A glycine sits exposed on one helix of the target, a plasmid stabilization protein from Asticcacaulis. Having no side chain, it leaves room among its neighbours, and a phenylalanine of the starting design, a 94-residue minibinder, lies against it.

Target sequence: MRLIFATAARDDLRSIGEYIAEDNPTRAITFVAELVTAAKALIIAPYAFALMPRYERSGIRRKPYKRYVIFYRVEDNKIVVIHILNSAQDHEALLLPDT

Starting binder sequence: SEELKRRAQRAHFRLLIELIENSEEIDVEVARNGSILAILNNSPLYVLELDSEEGLYYVVRGEEAEEWFERVKSGEVSIEDLLEEADVEVKRVQ

In silico complex, binder last:
Amino acid sequence: MRLIFATAARDDLRSIGEYIAEDNPTRAITFVAELVTAAKALIIAPYAFALMPRYERSGIRRKPYKRYVIFYRVEDNKIVVIHILNSAQDHEALLLPDT
Amino acid sequence: SEELKRRAQRAHFRLLIELIENSEEIDVEVARNGSILAILNNSPLYVLELDSEEGLYYVVRGEEAEEWFERVKSGEVSIEDLLEEADVEVKRVQ
């Protein structure tokens, strides 16, 4: 099973890293690597994390990691990381803009 | 000297982001010495900072990249041994 990062998720990694790098570039590097590792671990257990409440039909699942949430979908023989967002954000508006 | 270190660290971060932005399949490990092993669409790349003032990096590509990263990380070989024995490119990041 493969795991890929959608363009939006790669933009999220950049934004998260840039925020940290303003004061601590070394920590920005290690934290971005931690997020990638946390996402890659989904390969072992793709269905271990719950679907988004009230939006289960979207197929989007949520894996928490520290102050962030990794949003992903399981597709045919791959996992697609859709977004990586701060826990405090309104995720519905960002993930499901037509609703 | 602290200013130079911070500039080098930011350049190192920008290199990581450039690698991430250009690949859908990403795996990244960072060693304690700050060097990076990246696997980008199944192509291994091992990156070591050479000169933080100049933004120069050593790059090992291909199958040997993972082996060199693990040997350096474990302490089996030194970075100097790597530079003498491996097929190394020098790259500049702006």

The binder's first helix runs across the target's helical surface, past that glycine, Gly17, and the target's Ile29. The loop and strand that follow reach the target's strand around Phe5. Every structure and outcome here reflects a computational prediction of the interface, and none comes from a laboratory measurement.

## Candidate 1: Val28Ala

Val28, in the binder's first strand, only grazes the target's Ala33, Val36 and Thr37. With alanine in its place, the design is expected to be a much weaker binder than the starting one. No reliable binding arrangement emerges. The valine's branched side chain may support the strand more than its faint contacts suggest.

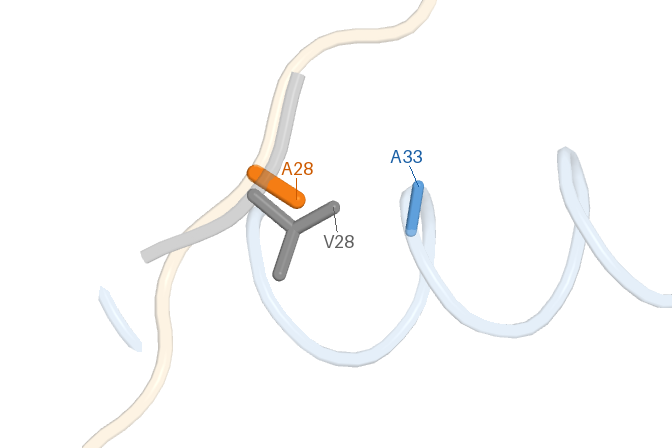
Val28Ala laid onto the earlier design's pose, with the old side chain in gray, the new one in orange and the target's Ala33 in blue. Only one of the repeated predictions is pictured each time, with dashes for its possible hydrogen bonds; only those that persist from model to model count as bonds in the text.

## Candidate 2: Phe13Tyr

The binder's Phe13 is the ring that rests on the target's Gly17, also touching Glu18, Ala21, Ala28 and Ile29. Tyrosine adds a hydroxyl, and the predicted effect is strongly negative. The ring keeps its neighbours and gains hydrogen bonds to the backbone of the target's Arg14 and Glu18, but the binder's Ile20 loses contact with the target's Arg10. Burying the hydroxyl probably costs more than those bonds return.

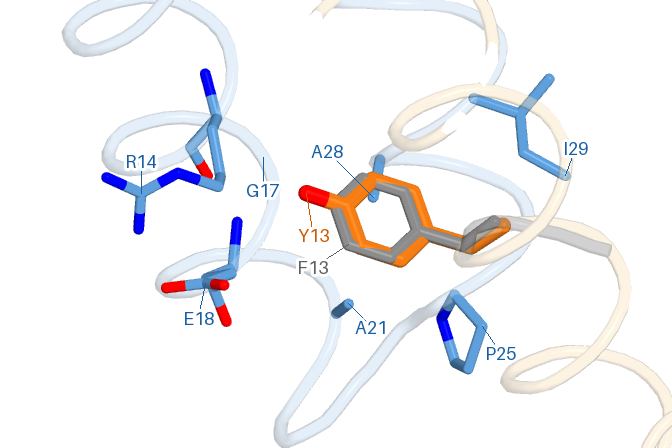
Phe13Tyr with the target's Arg14, Gly17, Glu18, Ala21, Ala28 and Ile29.

## Candidate 3: Phe13Arg

Arginine replaces the same ring over the target's Gly17, Ala21 and Ala28. A much weaker binder is expected, and the prediction cannot place it with confidence. A flexible, charged side chain is presumably a poor match for this largely nonpolar patch, even with the target's Glu18 beside it.

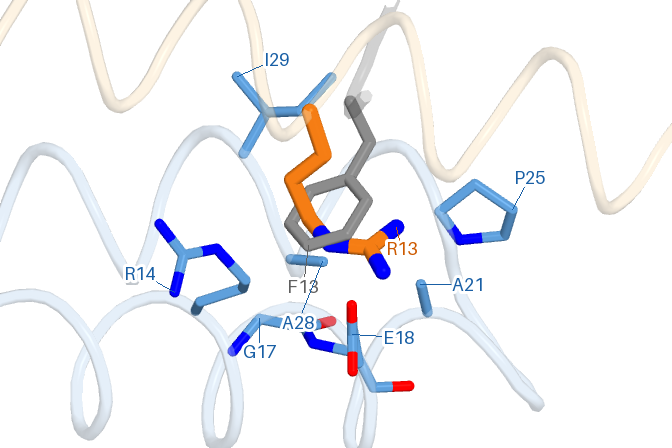
Phe13Arg among target residues including Gly17, Glu18, Ala21 and Ile29.

## Candidate 4: Glu24Leu

The binder's loop residue Glu24, here changed to leucine, lies against the target's Ile4 and shares a main-chain hydrogen bond with the target's Phe5. The predicted effect is large and negative, leaving the docking uncertain. Leucine could in principle make the same bond, so the cause may lie in the loop's shape or its exposure to water.

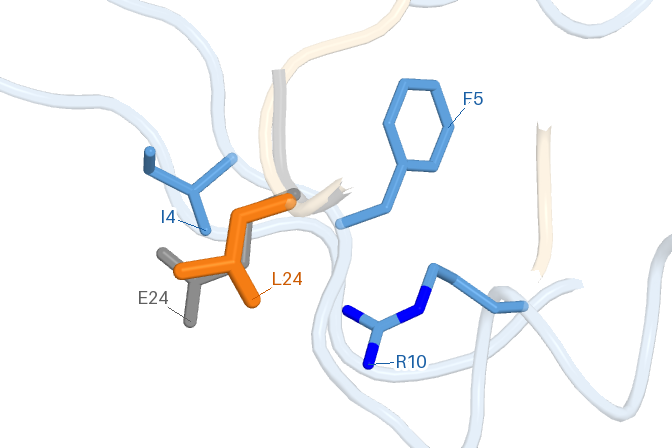
Glu24Leu beside the target's Ile4, Phe5 and Arg10.

## Candidate 5: Glu21Met

In the binder's first helix, Glu21 forms a salt bridge with the target's Arg14 while sitting near the like charge of the target's Asp11. Methionine removes both the attraction and the repulsion. This candidate is expected to be a far weaker binder, with no dependable position on the target. The salt bridge plausibly outweighs the repulsion.

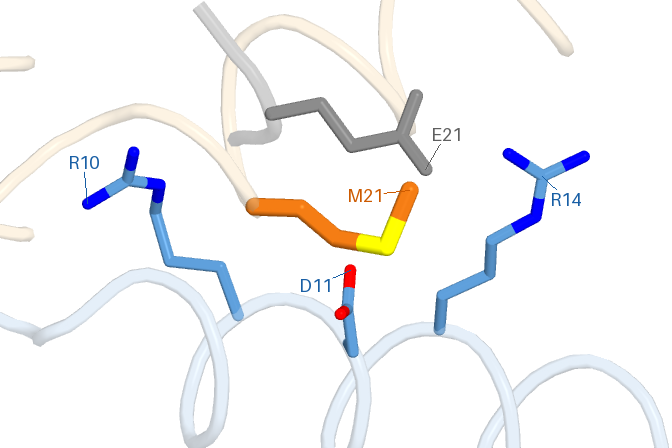
Glu21Met laid onto the earlier design's pose, with the target's Arg10, Asp11 and Arg14.

## Candidate 6: Asp81Glu

Asp81, in the binder's third helix, has no lasting contact with the target. Lengthening it to glutamate is expected to give a stronger binder, and this design becomes the current lead. Glu81 makes no lasting contact either, so the interface does not explain the gain. Glutamate generally suits helices better than aspartate and may steady the fold.

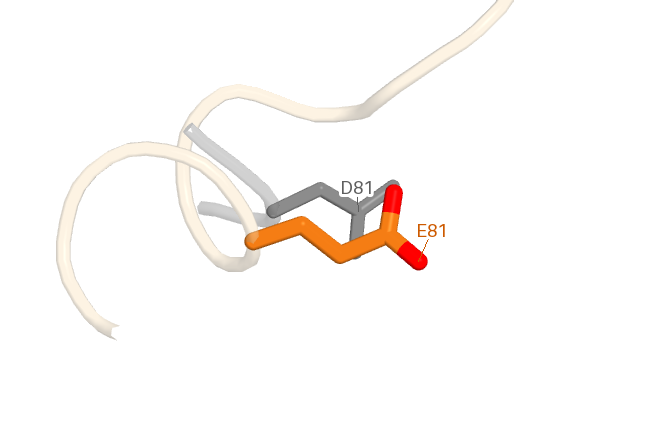
Asp81Glu, with no target residue near enough to be drawn.

## Candidate 7: Ile79Val

With Asp81Glu carried forward, this mutation trims a methyl group from the binder's Ile79, another third-helix residue that does not engage the target. Relative to the current lead, the predicted effect is negative. Valine also stays out of the interface, so any explanation, such as looser packing within the binder, is conjecture.

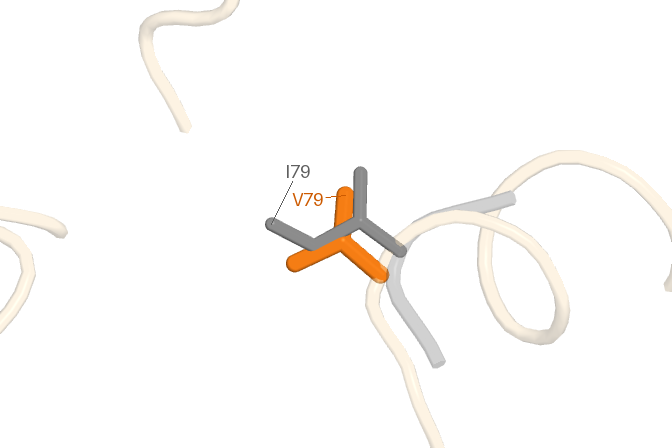
Ile79Val, with no target residue within drawing range.

## Candidate 8: Val28Ala

The exchange of the binder's Val28 for alanine returns, now in the current lead, where the valine still brushes the target's Ala33, Val36 and Thr37. Again a much weaker binder is expected, and the complex is poorly defined. Whatever Glu81 contributes, it apparently cannot make up for the smaller side chain.

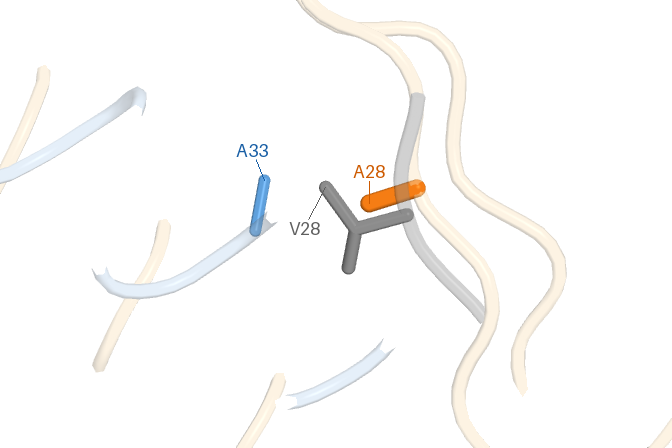
Val28Ala next to the target's Ala33.

## Candidate 9: Asp27Asn

Asp27, in the binder's first strand, rests against the target's Lys40. Asparagine keeps its size while dropping its charge. The predicted effect is sharply negative. Asn27 holds no persistent contact with the target, which suggests that attraction to the lysine helps keep this part of the strand in place.

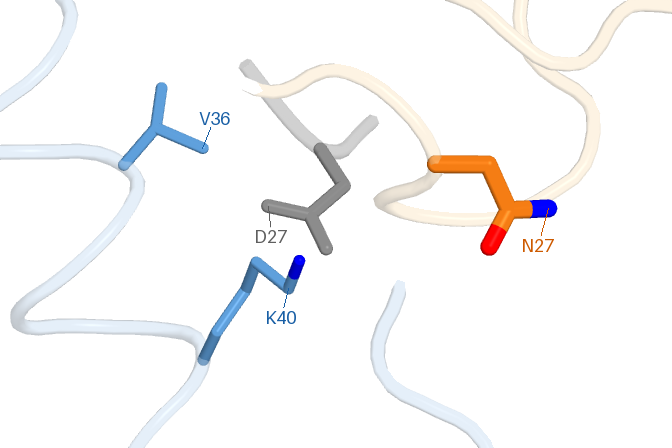
Asp27Asn with the target's Val36 and Lys40.

## Candidate 10: Ile36Met

From the binder's second strand, Ile36 just reaches the target's Ile29. The methionine version is expected to be a weaker binder than the current lead. Although longer, the new side chain loses even that light touch, perhaps because it is more mobile than the branched isoleucine.

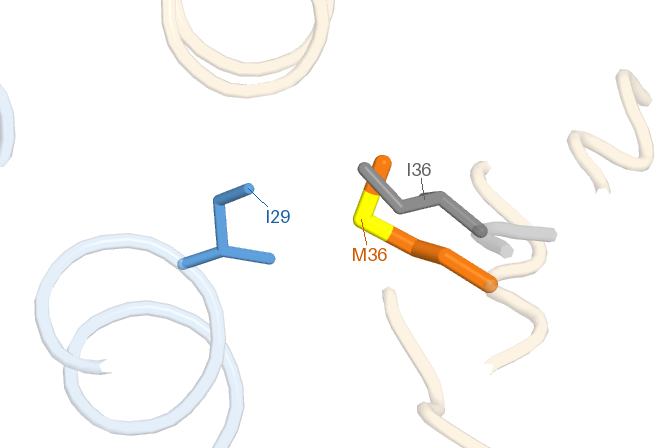
Ile36Met and the target's Ile29.

## Candidate 11: Gln9Phe

Gln9, in the binder's first helix, leans on the target's Pro25 in the current lead. Putting phenylalanine there has a strongly negative predicted effect. Yet the ring covers more of the target, touching Pro25, Thr26 and Ile29, so contacts alone do not account for the result. A polar side chain may fit better at this edge, where glutamine hydrogen-bonds to the target's Thr26 in the starting design.

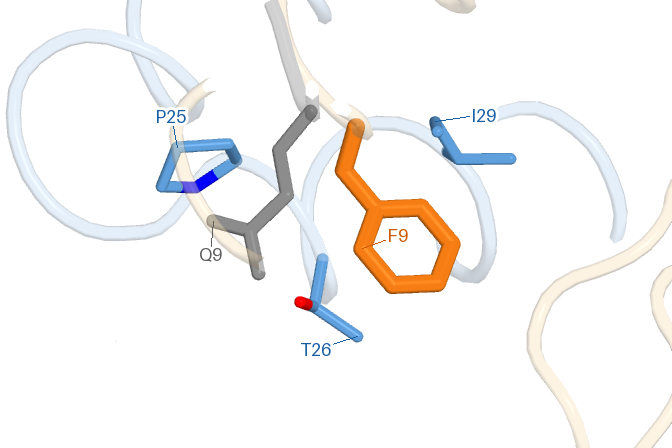
Gln9Phe against the target's Pro25, Thr26 and Ile29.

## Candidate 12: Leu16Ile

The binder's Leu16 sits on the target's Ile29 and Val32, and isoleucine moves its branch point one carbon closer to the backbone. The result is expected to be a much weaker binder, for which no trustworthy complex is found. Branching so near the main chain may strain the first helix or spoil its fit to this nonpolar surface.

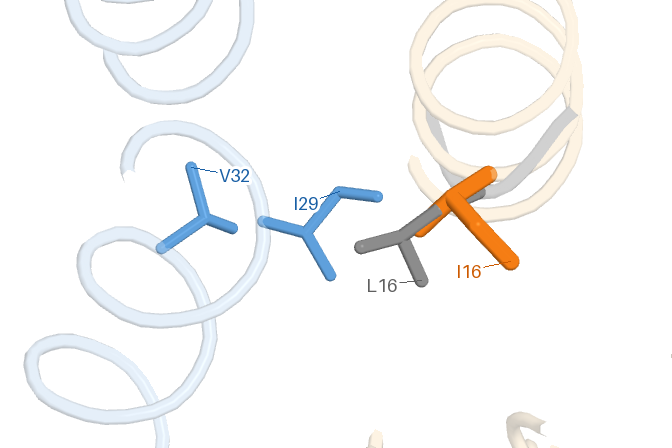
Leu16Ile with the target's Ile29 and Val32.

## Candidate 13: Phe13Asp

Aspartate takes the place of the binder's Phe13, which covers the target's Gly17, Glu18, Ala21, Ala28 and Ile29. The predicted effect is heavily negative, and the binder's placement becomes uncertain. A short acid would leave the patch uncovered and bring like charge toward the target's Glu18. Together with tyrosine and arginine, it points to a site that prefers a wholly nonpolar ring.

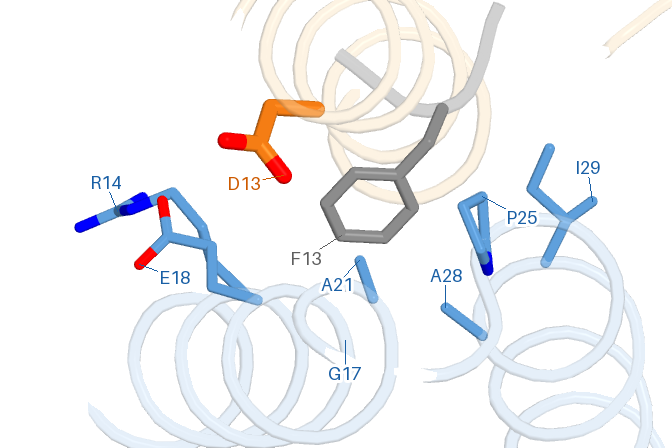
Phe13Asp amid the target's Gly17, Glu18, Ala21, Ala28 and Ile29.

## Candidate 14: Pro44Leu

Pro44 lies in the binder's third strand and has no lasting contact with the target. With leucine there, the design is expected to be a much stronger binder, and it becomes the current lead, carrying Pro44Leu/Asp81Glu.

Leu44 itself stays out of the interface, but contacts appear elsewhere. The binder's Ile20 gains a backbone hydrogen bond to the target's Arg10, while the binder's Val28 settles onto the target's Val36 and gains a backbone hydrogen bond to its Thr37. Proline lacks the amide hydrogen used in strand pairing, so replacing it may regularize the sheet and seat the binder better.

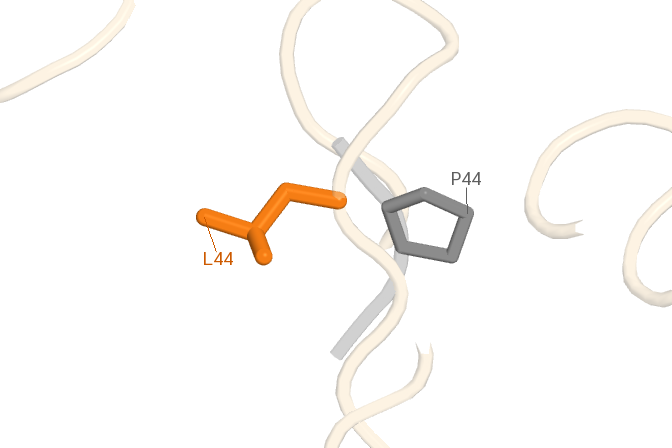
Pro44Leu, with no target residue close enough to appear.

## Candidate 15: Glu25Ile

The binder's Glu25 reaches from its loop to form a salt bridge with the target's Arg2. For isoleucine at this position, the predicted effect is strongly negative. Ile25 finds no stable partner, and hydrogen bonds disappear between the binder's Arg10 and the target's Glu22 backbone, and between the binder's Val28 and the target's Thr37. The binder's Leu16 does regain contact with the target's Val32. The salt bridge probably helps set the position of the whole binder.

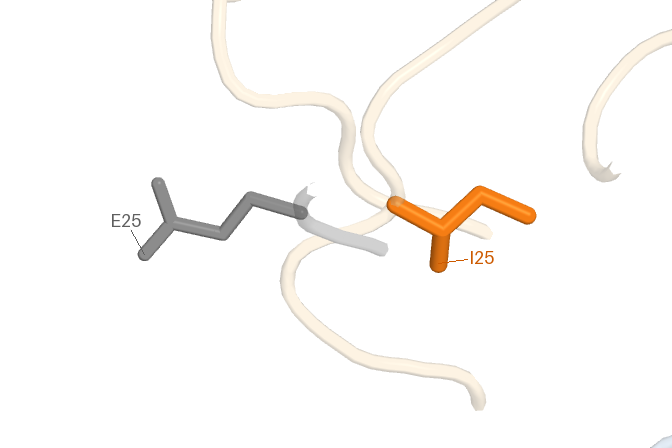
Glu25Ile, with the old binder laid onto the new pose and no target residue near enough to draw.

## Candidate 16: Ile17Met

Ile17, in the binder's first helix, lies along the target's Arg14. With methionine, predicted binding is essentially unchanged, and the current lead keeps isoleucine. Met17 retains that contact and also reaches the target's Val32. The added packing may be offset by the cost of ordering a more flexible side chain.

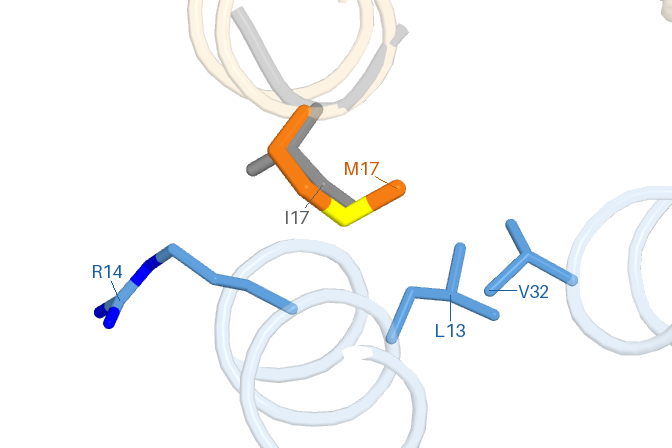
Ile17Met with the target's Leu13, Arg14 and Val32.

## Candidate 17: Glu24Tyr

Tyrosine is tried at the binder's Glu24, which touches the target's Ile4 and pairs with the backbone of its Phe5. A weaker binder is expected. Tyr24 merely skims the target's strand from Arg2 to Phe5, without the main-chain bond. Although the binder's Leu16 picks up the target's Val32, the binder's Ile20 loses its hydrogen bond to the target's Arg10, and the binder's Glu21 its packing against the target's Arg14. As with leucine, a less polar side chain may unsettle the loop.

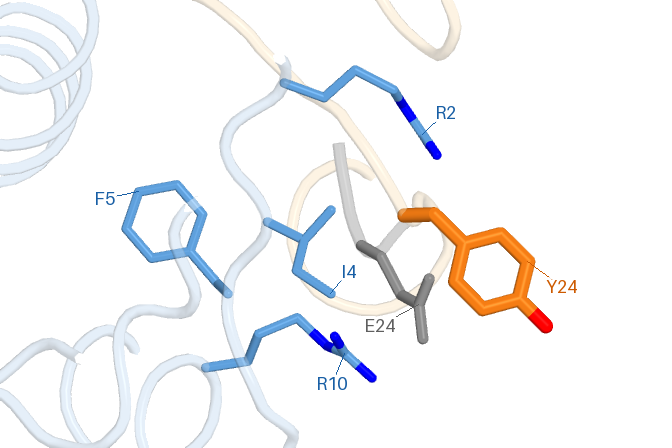
Glu24Tyr near the target's Arg2, Ile4, Phe5 and Arg10.

## Candidate 18: Ile26Gln

At the start of the binder's first strand, Ile26 presses against the target's Phe5. Changing it to glutamine has a negative predicted effect. Gln26 only brushes the target's Arg2, and the interface rearranges. The binder's Asp27 gains a hydrogen bond to the target's Leu3 backbone and a salt bridge with its Lys40, and the binder's Leu16 meets the target's Val32. Meanwhile the binder's Ile20 loses its backbone hydrogen bond, and its Glu21 and Glu24 lose packing. The new contacts seemingly cannot replace a nonpolar anchor on the aromatic ring.

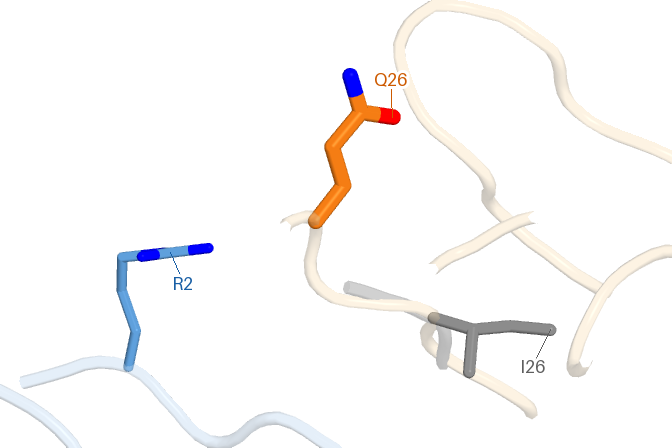
Ile26Gln and the target's Arg2, with the old binder laid onto the new pose.

## Candidate 19: Asn42Asp

Asn42 occupies a binder loop with no sustained target contact, and aspartate gives it a negative charge. The predicted effect is about neutral, so the mutation is not kept. Asp42 likewise finds no partner on the target, which probably explains why the charge matters little.

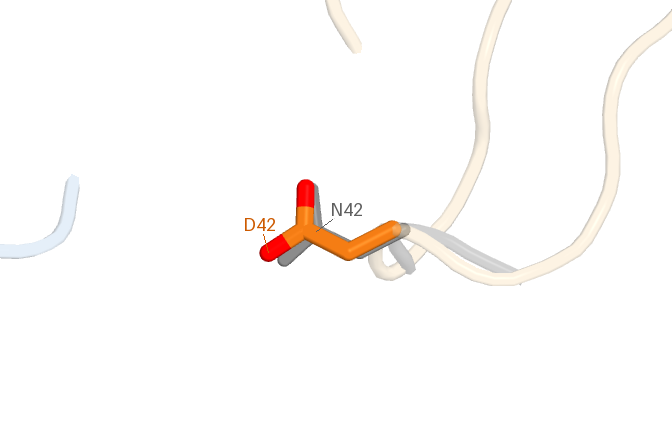
Asn42Asp, with no target residue close enough to be shown.

## The final design and the target's preferences

The best design overall is candidate 14, Pro44Leu/Asp81Glu. It is expected to be a much stronger binder than the starting design, and its interface is predicted with confidence.

Final binder sequence: SEELKRRAQRAHFRLLIELIENSEEIDVEVARNGSILAILNNSLLYVLELDSEEGLYYVVRGEEAEEWFERVKSGEVSIEELLEEADVEVKRVQ

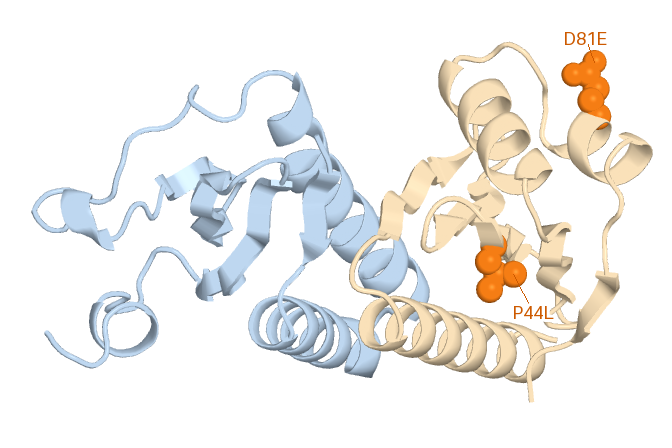
The whole final complex, with the target in pale blue, the binder in pale orange and the side chains of Pro44Leu/Asp81Glu as orange spheres.

The predictions favor a closely fitted nonpolar centre. On the binder, that means phenylalanine at 13 over the target's Gly17, leucine at 16 on its Ile29, isoleucine at 26 on its Phe5 and valine at 28 by its Ala33 and Val36. Isoleucine is also preferred to methionine at binder position 36, whereas position 17 accepts either.

Around this centre they favor polar binder residues: glutamine at 9, acids at 21, 25 and 27 facing the target's Arg14, Arg2 and Lys40 respectively, and glutamate at 24, where the loop pairs with the target's backbone. They disfavor neutralizing those acids, adding polarity at 13 or 26, shrinking 28, shifting the branch at 16 and placing phenylalanine at 9. Both predicted gains arise outside the interface, which suggests preserving these contacts while giving the scaffold behind them residues suited to its strands and helices.